Interviewer: A tyrosine on one of the target's helices marks this site, along with nearby loops and a strand. The target is a DUS-like FMN-binding domain-containing protein from Euteleostomi, and the design is a 63-residue minibinder.

Target sequence: MIVNSVSLCYHNKLILAPMVRVGTLPMRLLALDYGADIVYCEELIDLKMLQCKRVVNEVLKTVDFVAPDDRVIFRTCEREQSRVVFQMGTSDAERALAVARLVENDVAGIDVNMGCPKEYSTKGGMGAALLSDPDKIEKILSTLVKGTRRPVTCKIRILPSLEDTLSLVKRIERTGIAAITVHGRKREERPQHPVSCEVIKAIAETLSIPVIAK

Starting binder: PSDAEVAEEMREAIREFAKKHGIEISEELINNIAKVFILSGAERFGFIIPAPDGIIYEFEFHR

This is the structural model for those sequences.
């Protein structure tokens, strides 16, 4: 199927979360075989993706996004086309849209990771650094929603203030995204303790789109 | 720890997570998730699943 018209739906779905080293095509296909309904690729950086050419690989029956040095940066195939969410790191609306346009015929959805706390992401103005700039967040997401036919989602971290968090997520919802992932832990914490349920519940009560709690 | 020991730790963590959030998840699916994790060779693994309270929760395991 070459037309990705299937609406991305999180209801009653088991979803492979985006993780470094786990988001490869073989692992995504394995997860689907073992019961996952939706799979994410690992976060891919807009500038790197924009260097890529889309190449049909007739030997593997894949679509490969190949960098100038012949490295395959993203690989996908028809078997996952209606189930794979492409997760990007970006700090710029026009670059984000260009990446979305590059991949939209090969994936089921576009996710913007605004929650990555890693220094390499935040120094580039991506990930958690975007959270200090709500206007840029809104510009990126609205540009994507208007410019791609794929559902757009995003991932954020909570802000120190509940009031500020609720204000931000309401602005995000108004852009027209299909779902939001909210990370409620400090960047150095391990996931052995529950996310702050009060904040997550407040967000879910405020929004009408699906809320994914991390 | 052996792969078998890690897999059992993950299965118990999944059961605890499911109980905490009221999620109904079959032992078969728990076993399948653990198999994918072991076959991945990864240090971290996660999945996302809807709960009866209307929120969708992410489970993450770190060996």
């Amino acid at each position: 199927m070459i037309v990705n018209s299937v609406s991305l739906c999180y209801h009653n779905k088991l979803i492979l979360a985006p993780m470094v080293r786990v988001g490869t095509l073989p692992m995504r296909l394995l997860a689907l075989d073992y019961g996952a309904d939706i799979v994410y690729c690992e976060e891919l950086i807009d500038l790197k993706m924009l260097q890529c050419k889309r190449v049909v690989n007739e030997v593997l029956k894949t679509v490969d996004f190949v960098a100038p040095d012949d490295r395959v940066i993203f690989r996908t195939c028809e078997r996952e086309q209606s189930r794979v969410v492409f997760q990007m790191g970006t700090s710029d609306a026009e670059r984000a849209l260009a990446v979305a346009r590059l991949v939209e015929n090969d994936v089921a959805g576009i996710d913007v990771n605004m929650g990555c706390p890693k220094e390499y992401s935040t120094k580039g103005g991506m990930g958690a650094a975007l959270l200090s700039d709500p206007d840029k967040i809104e510009k990126i997401l609205s540009t994507l929603v208007k410019g791609t036919r794929r559902p757009v989602t995003c991932k954020i971290r909570i802000l120190p203030s509940l009031e500020d968090t609720l204000s931000l997520v309401k602005r995000i919802e108004r852009t027209g995204i299909a779902a939001i992932t909210v990370h409620g832990r400090k960047r150095e914490e391990r996931p052995q303790h529950p996310v702050s349920c009060e904040v997550i519940k407040a967000i879910a009560e405020t929004l009408s789109i699906p809320v994914i709690a991390k | 720890p052996s792969d078998a020991e890690v897999a059992e730790e993950m299965r118990e963590a999944i059961r605890e997570f499911a109980k905490k959030h009221g999620i109904e998840i079959s032992e078969e699916l728990i076993n399948n998730i653990a198999k994918v994790f072991i076959l991945s060779g990864a240090e971290r693994f996660g999945f996302i699943i809807p709960a009866p309270d209307g929120i969708i929760y992410e489970f993450e395991f770190h060996r």

What kind of evidence is there?

Designer: Structures and binding effects alike are predictions, and none of these binders has been made or tested.

Interviewer: The first trial is P50W, in the binder's first strand. How does it fare?

Designer: It scores below the parent sequence, meaning the best design so far. Pro50 rests against the target's Asn12, whereas tryptophan meets Tyr10 and His11. The binder's Ile48 and Ile49 lose contact with the target's Ala17 and Leu14, respectively, so the large ring may unsettle the strand. Proline stays.

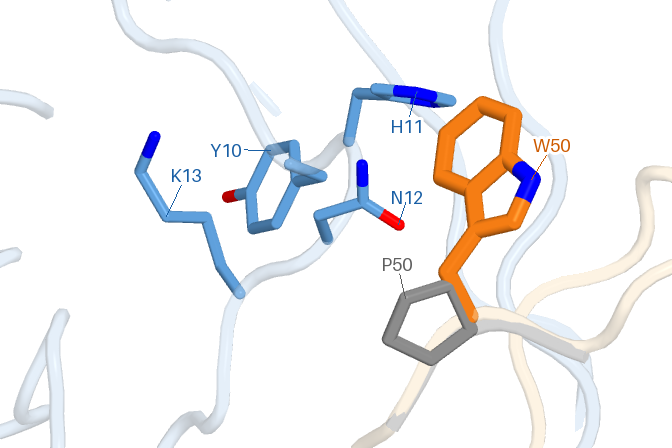
P50W is shown near Tyr10, His11, Asn12 and Lys13, with the old side chain gray, the new one orange and target residues blue. In every panel, a dashed line is a polar contact in that particular model; the description keeps to bonds found in a majority of the models.

Interviewer: What about L39M, in the binder's second helix?

Designer: Predicted affinity is essentially unchanged. Both side chains lie against the target's Leu30 and apparently offer it similar nonpolar surface. Leucine remains.

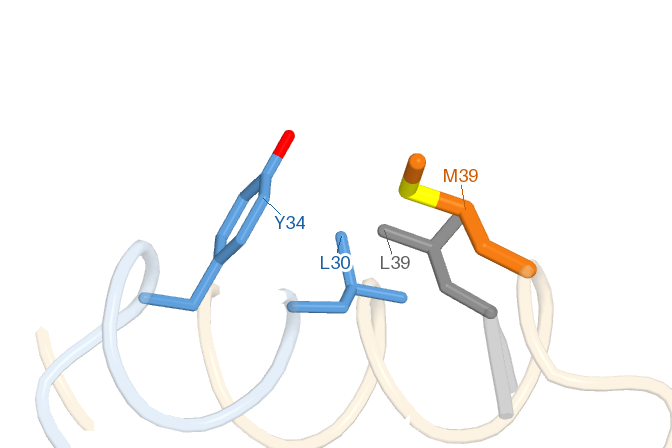
L39M is shown with the target's Leu30 and Tyr34.

Interviewer: And K35T with S40L, on the same helix?

Designer: The pair scores below the parent sequence and is dropped. Threonine keeps lysine's contact with the target's Tyr34, and leucine adds Leu30 to serine's contact with Met27. However, the binder's Val36 loses Leu30, and its Ile49 loses the target's Leu14. Leucine may crowd its neighbour, but neither substitution can be blamed alone.

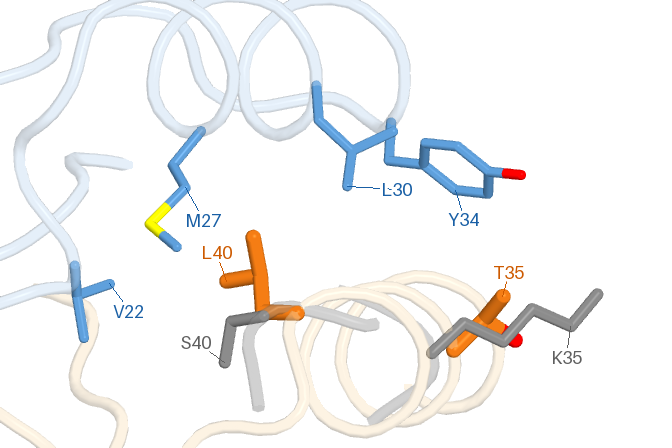
S40L and K35T appear with the target's Val22, Met27, Leu30 and Tyr34.

Interviewer: What does N32E do, also in that helix?

Designer: Predicted affinity is far lower, so asparagine stays. Asn32 sits against the target's Tyr34, but the glutamate variant cannot be placed reliably. A negative charge may be unwelcome beside that ring, though there are no dependable new contacts to check.

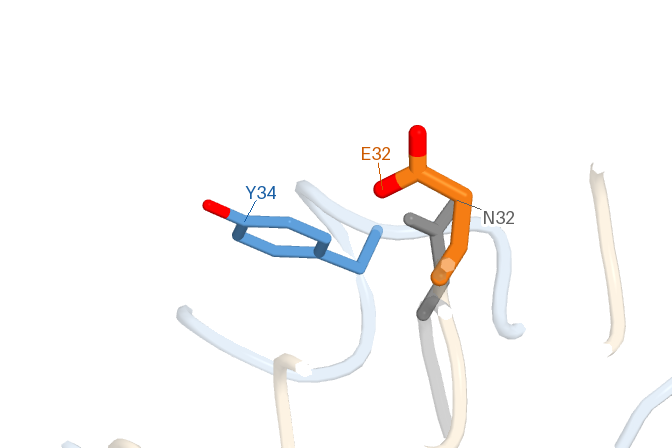
N32E is shown beside the target's Tyr34.

Interviewer: How about F47E, in the first strand?

Designer: It scores far below the parent sequence and is discarded. Phenylalanine touches the target's Leu14, while glutamate leaves the binding arrangement uncertain. The likely cost is putting a charge in nonpolar surroundings.

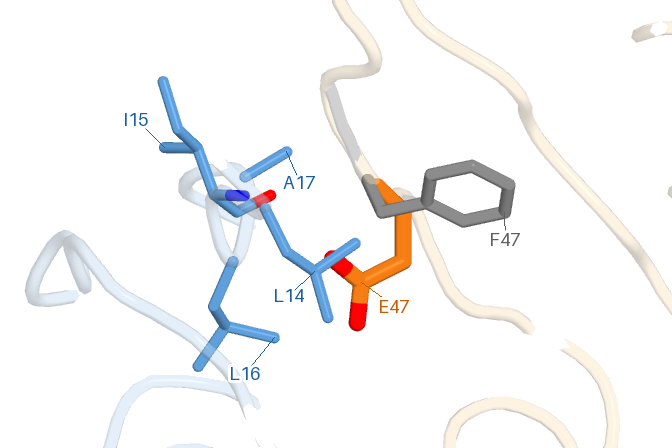
F47E appears with the target's Leu14, Ile15, Leu16 and Ala17.

Interviewer: And E58Q, in the second strand?

Designer: The two designs score about level. Glutamine loses the salt bridge to the target's Lys214 but still touches it, keeps the backbone hydrogen bond to Ala213 and adds contact with Ala17. The charge pairing seems dispensable or compensated. Glutamate remains.

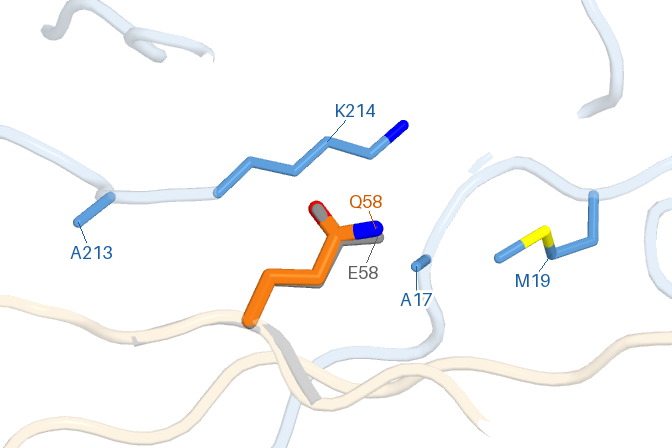
E58Q is shown with the target's Ala17, Met19, Ala213 and Lys214.

Interviewer: What happens with H62E, further along that strand?

Designer: Predicted affinity hardly moves, and histidine stays. Neither residue has a lasting contact with the target. The binder's Phe45 loses touch with the target's Val22, at no evident cost.

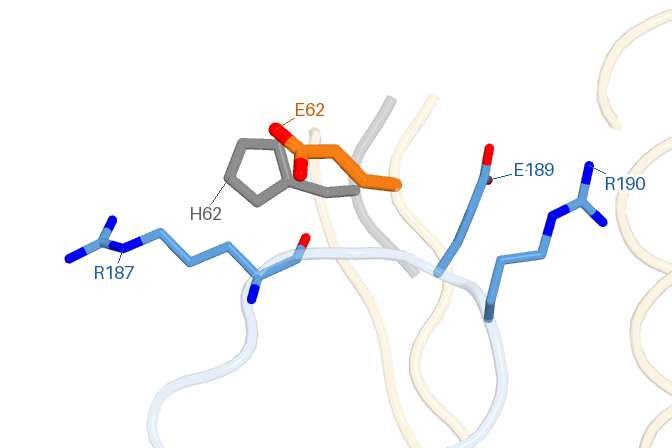
H62E appears with the target's Arg187, Glu189 and Arg190.

Interviewer: What about F47W, in the first strand?

Designer: It scores above the parent sequence and is carried forward. Where phenylalanine meets the target's Leu14, tryptophan reaches Leu16, Ala31, Gly35 and Ala36. The larger ring probably fills the space between loop and helix better, which fits glutamate's poor showing here. The binder's Val36 and Phe45 also gain the target's Met27, while Phe45 leaves Leu16 and Val22.

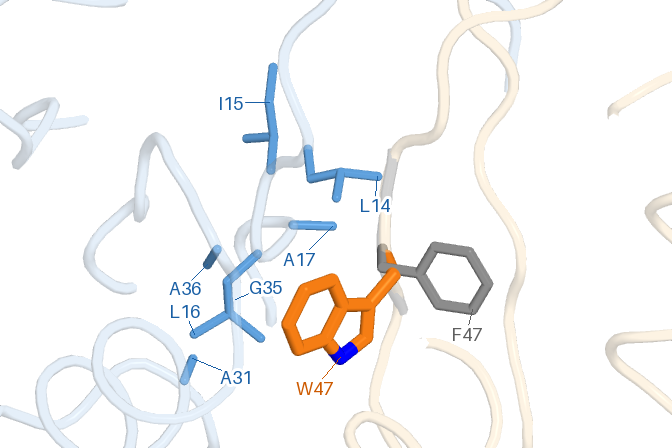
F47W is shown among target residues including Leu14, Leu16, Ala31, Gly35 and Ala36.

Interviewer: And I55K, in the second strand?

Designer: Predicted affinity is higher, so lysine joins the parent sequence. The contacts do not explain this. Isoleucine lies against the target's Ile200, Lys201 and Ala204, whereas lysine finds no steady partner, and the binder's Ile56 loses its backbone hydrogen bond to the target's Val211.

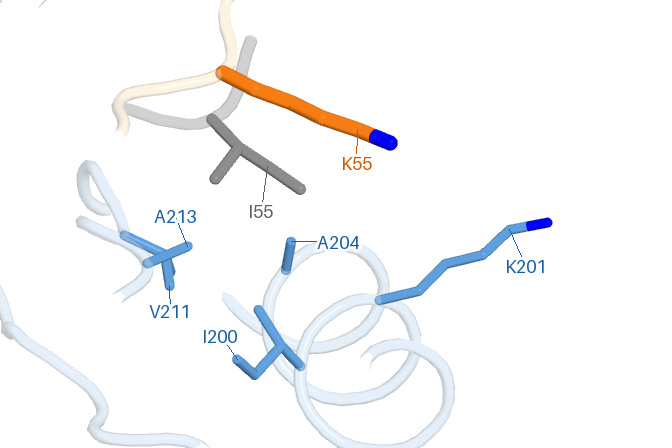
I55K appears with the target's Ile200, Lys201, Ala204, Val211 and Ala213.

Interviewer: How does I56S fare, next door?

Designer: It scores above the parent sequence and is kept. Serine preserves the contact with the target's Ile212 and the backbone hydrogen bond to Ala213, and restores the one to Val211. The binder's Lys55 now touches the target's Ala204. A smaller side chain may let the strands pair more closely.

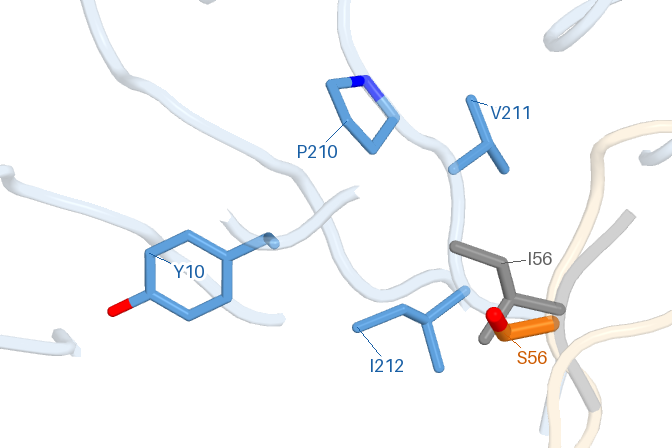
I56S is shown with the target's Tyr10, Pro210, Val211 and Ile212.

Interviewer: What does R44G do, in the first strand?

Designer: It leaves predicted affinity about the same, and arginine stays. Arg44 leans on the target's Met19 and Val22 and hydrogen-bonds to the Val20 backbone, but sits near the positive Arg21. Glycine only grazes Met19 and Val22, while the binder's His62 picks up Met19. Relief from repulsion may offset the lost contacts.

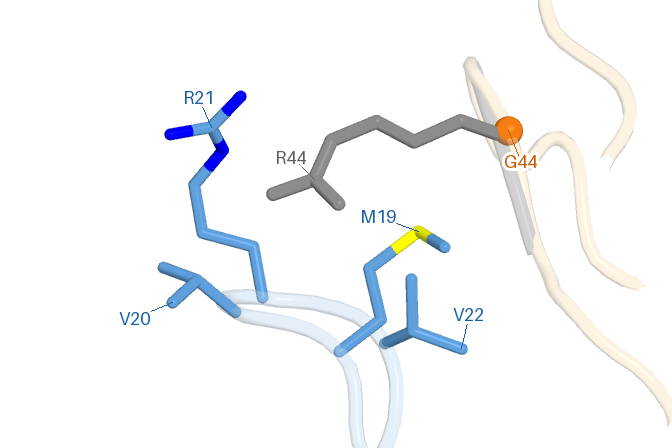
R44G appears with the target's Met19, Val20, Arg21 and Val22.

Interviewer: And the adjacent substitution, F45V?

Designer: This variant scores above the parent sequence and replaces it. Both residues touch the target's Met27, so the contacts give no clear reason. Valine's preference for strands could contribute.

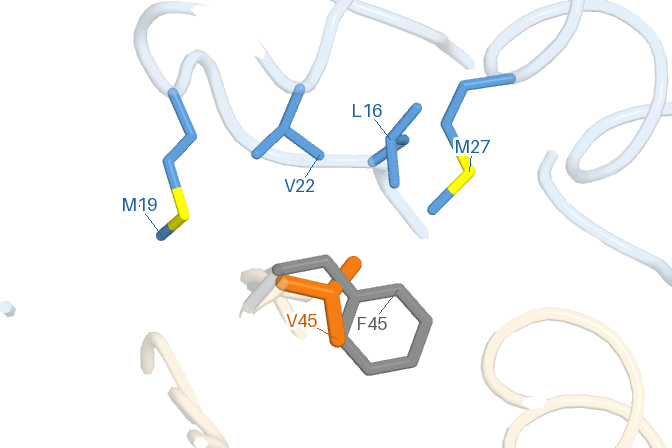
F45V is shown with the target's Leu16, Met19, Val22 and Met27.

Interviewer: What about L29V in the second helix, together with K55I in the second strand?

Designer: Predicted affinity is higher, and both are carried forward. Valine only brushes the target's Leu14, which leucine contacts more fully. Isoleucine regains the target's Ile200 and Lys201 alongside Ala204, and the binder's Trp47 adds the target's Ile15. Neither substitution can take the credit alone, especially since lysine scores above isoleucine in an earlier background.

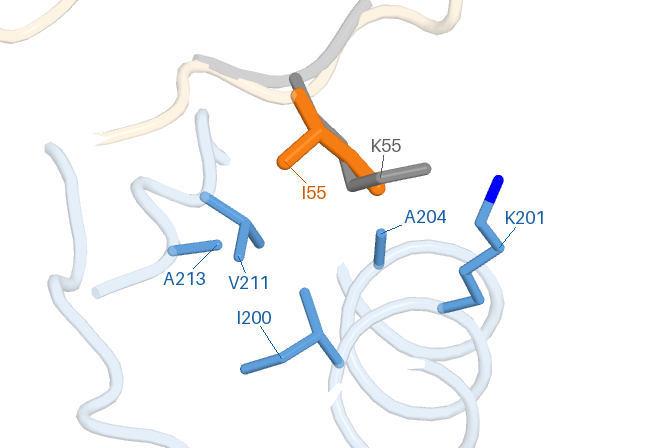
K55I appears with the target's Ile200, Lys201, Ala204, Val211 and Ala213.

Interviewer: How does G46A do, in the first strand?

Designer: It scores level with the parent sequence, so glycine remains. The backbone hydrogen bond to the target's Ala17 survives, suggesting room for a methyl group. The binder's Glu60 loses a salt bridge to the target's Lys214 without apparent penalty.

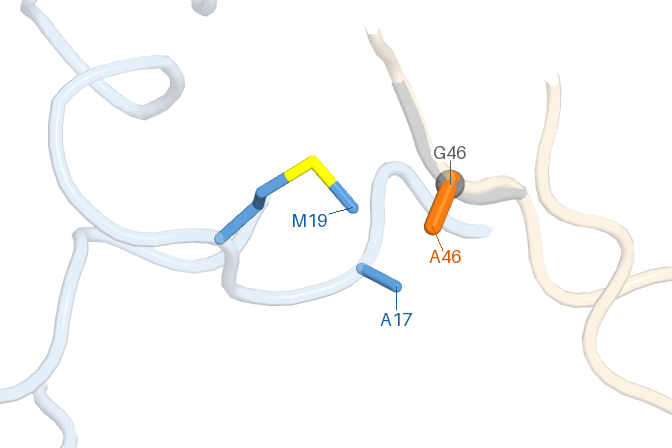
G46A is shown with the target's Ala17 and Met19.

Interviewer: And I48V, on the same strand?

Designer: There is no real change in predicted affinity, and isoleucine stays. The shorter valine loses the target's Ala17 but keeps the backbone hydrogen bond to Ile15 and the contacts with Ile15 and Ile212, which seem to suffice.

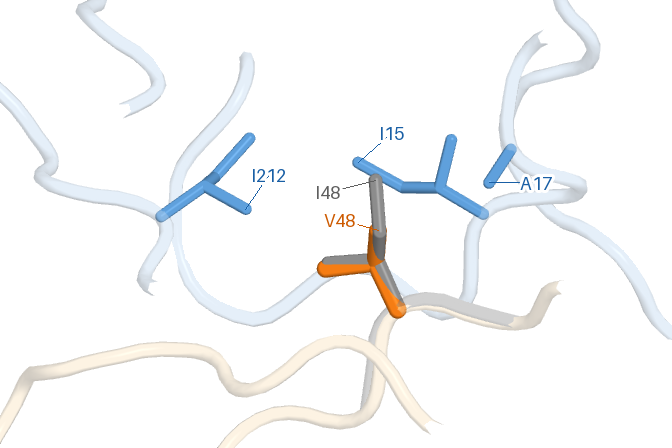
I48V appears with the target's Ile15, Ala17 and Ile212.

Interviewer: What about N32M, in the second helix?

Designer: It scores about the same, so asparagine is retained. Both residues rest against the target's Tyr34. Since polar and nonpolar neutral side chains fit, glutamate's problem is more plausibly charge than length.

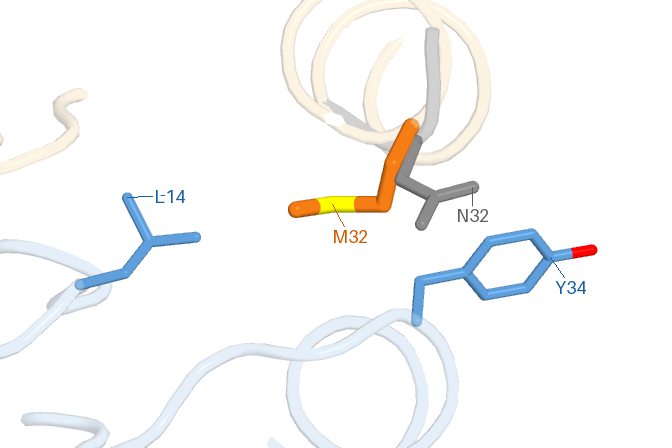
N32M is shown with the target's Leu14 and Tyr34.

Interviewer: Which design is best overall?

Designer: The one carrying L29V, F45V, F47W and I56S, with position 55 back at isoleucine. It scores far above the start, and its interface is predicted with confidence.

Final binder: PSDAEVAEEMREAIREFAKKHGIEISEEVINNIAKVFILSGAERVGWIIPAPDGISYEFEFHR

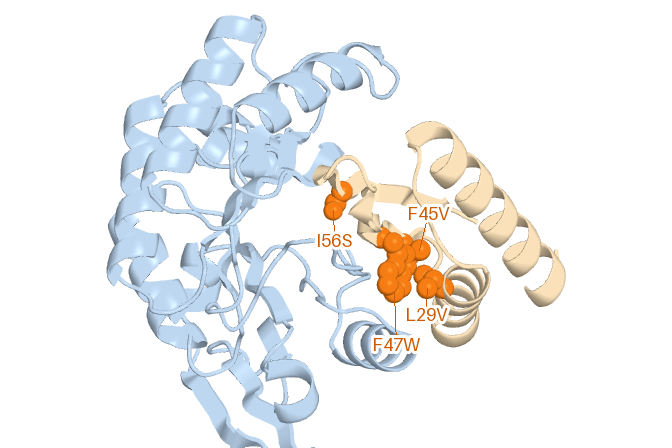
The whole final complex is shown with the target pale blue, the binder pale orange and side chains that differ from the start as orange spheres.

Interviewer: So what does this target want from a binder?

Designer: The predictions favor two strands held by backbone hydrogen bonds. The binder's Gly46 and Ile48 pair with the target's Ala17 and Ile15, and its Ser56 and Glu58 pair with the target strand at Val211 and Ala213. Along these binder strands, the preferred side chains are a large aromatic at 47, valine over phenylalanine at 45 and a small serine at 56. Glycine or alanine suits 46, and isoleucine or valine suits 48, while the choice at 55 is unsettled.

On the binder's helix, nonpolar Val36 and Leu39 cover the target's patch of Met27, Leu30, Ala31 and Tyr34, and a neutral residue at 32 is favored beside that tyrosine. Either salt bridge to the target's Lys214 appears expendable on its own. The predictions argue against glutamate at binder positions 32 and 47, tryptophan in place of Pro50, and Thr35 combined with Leu40.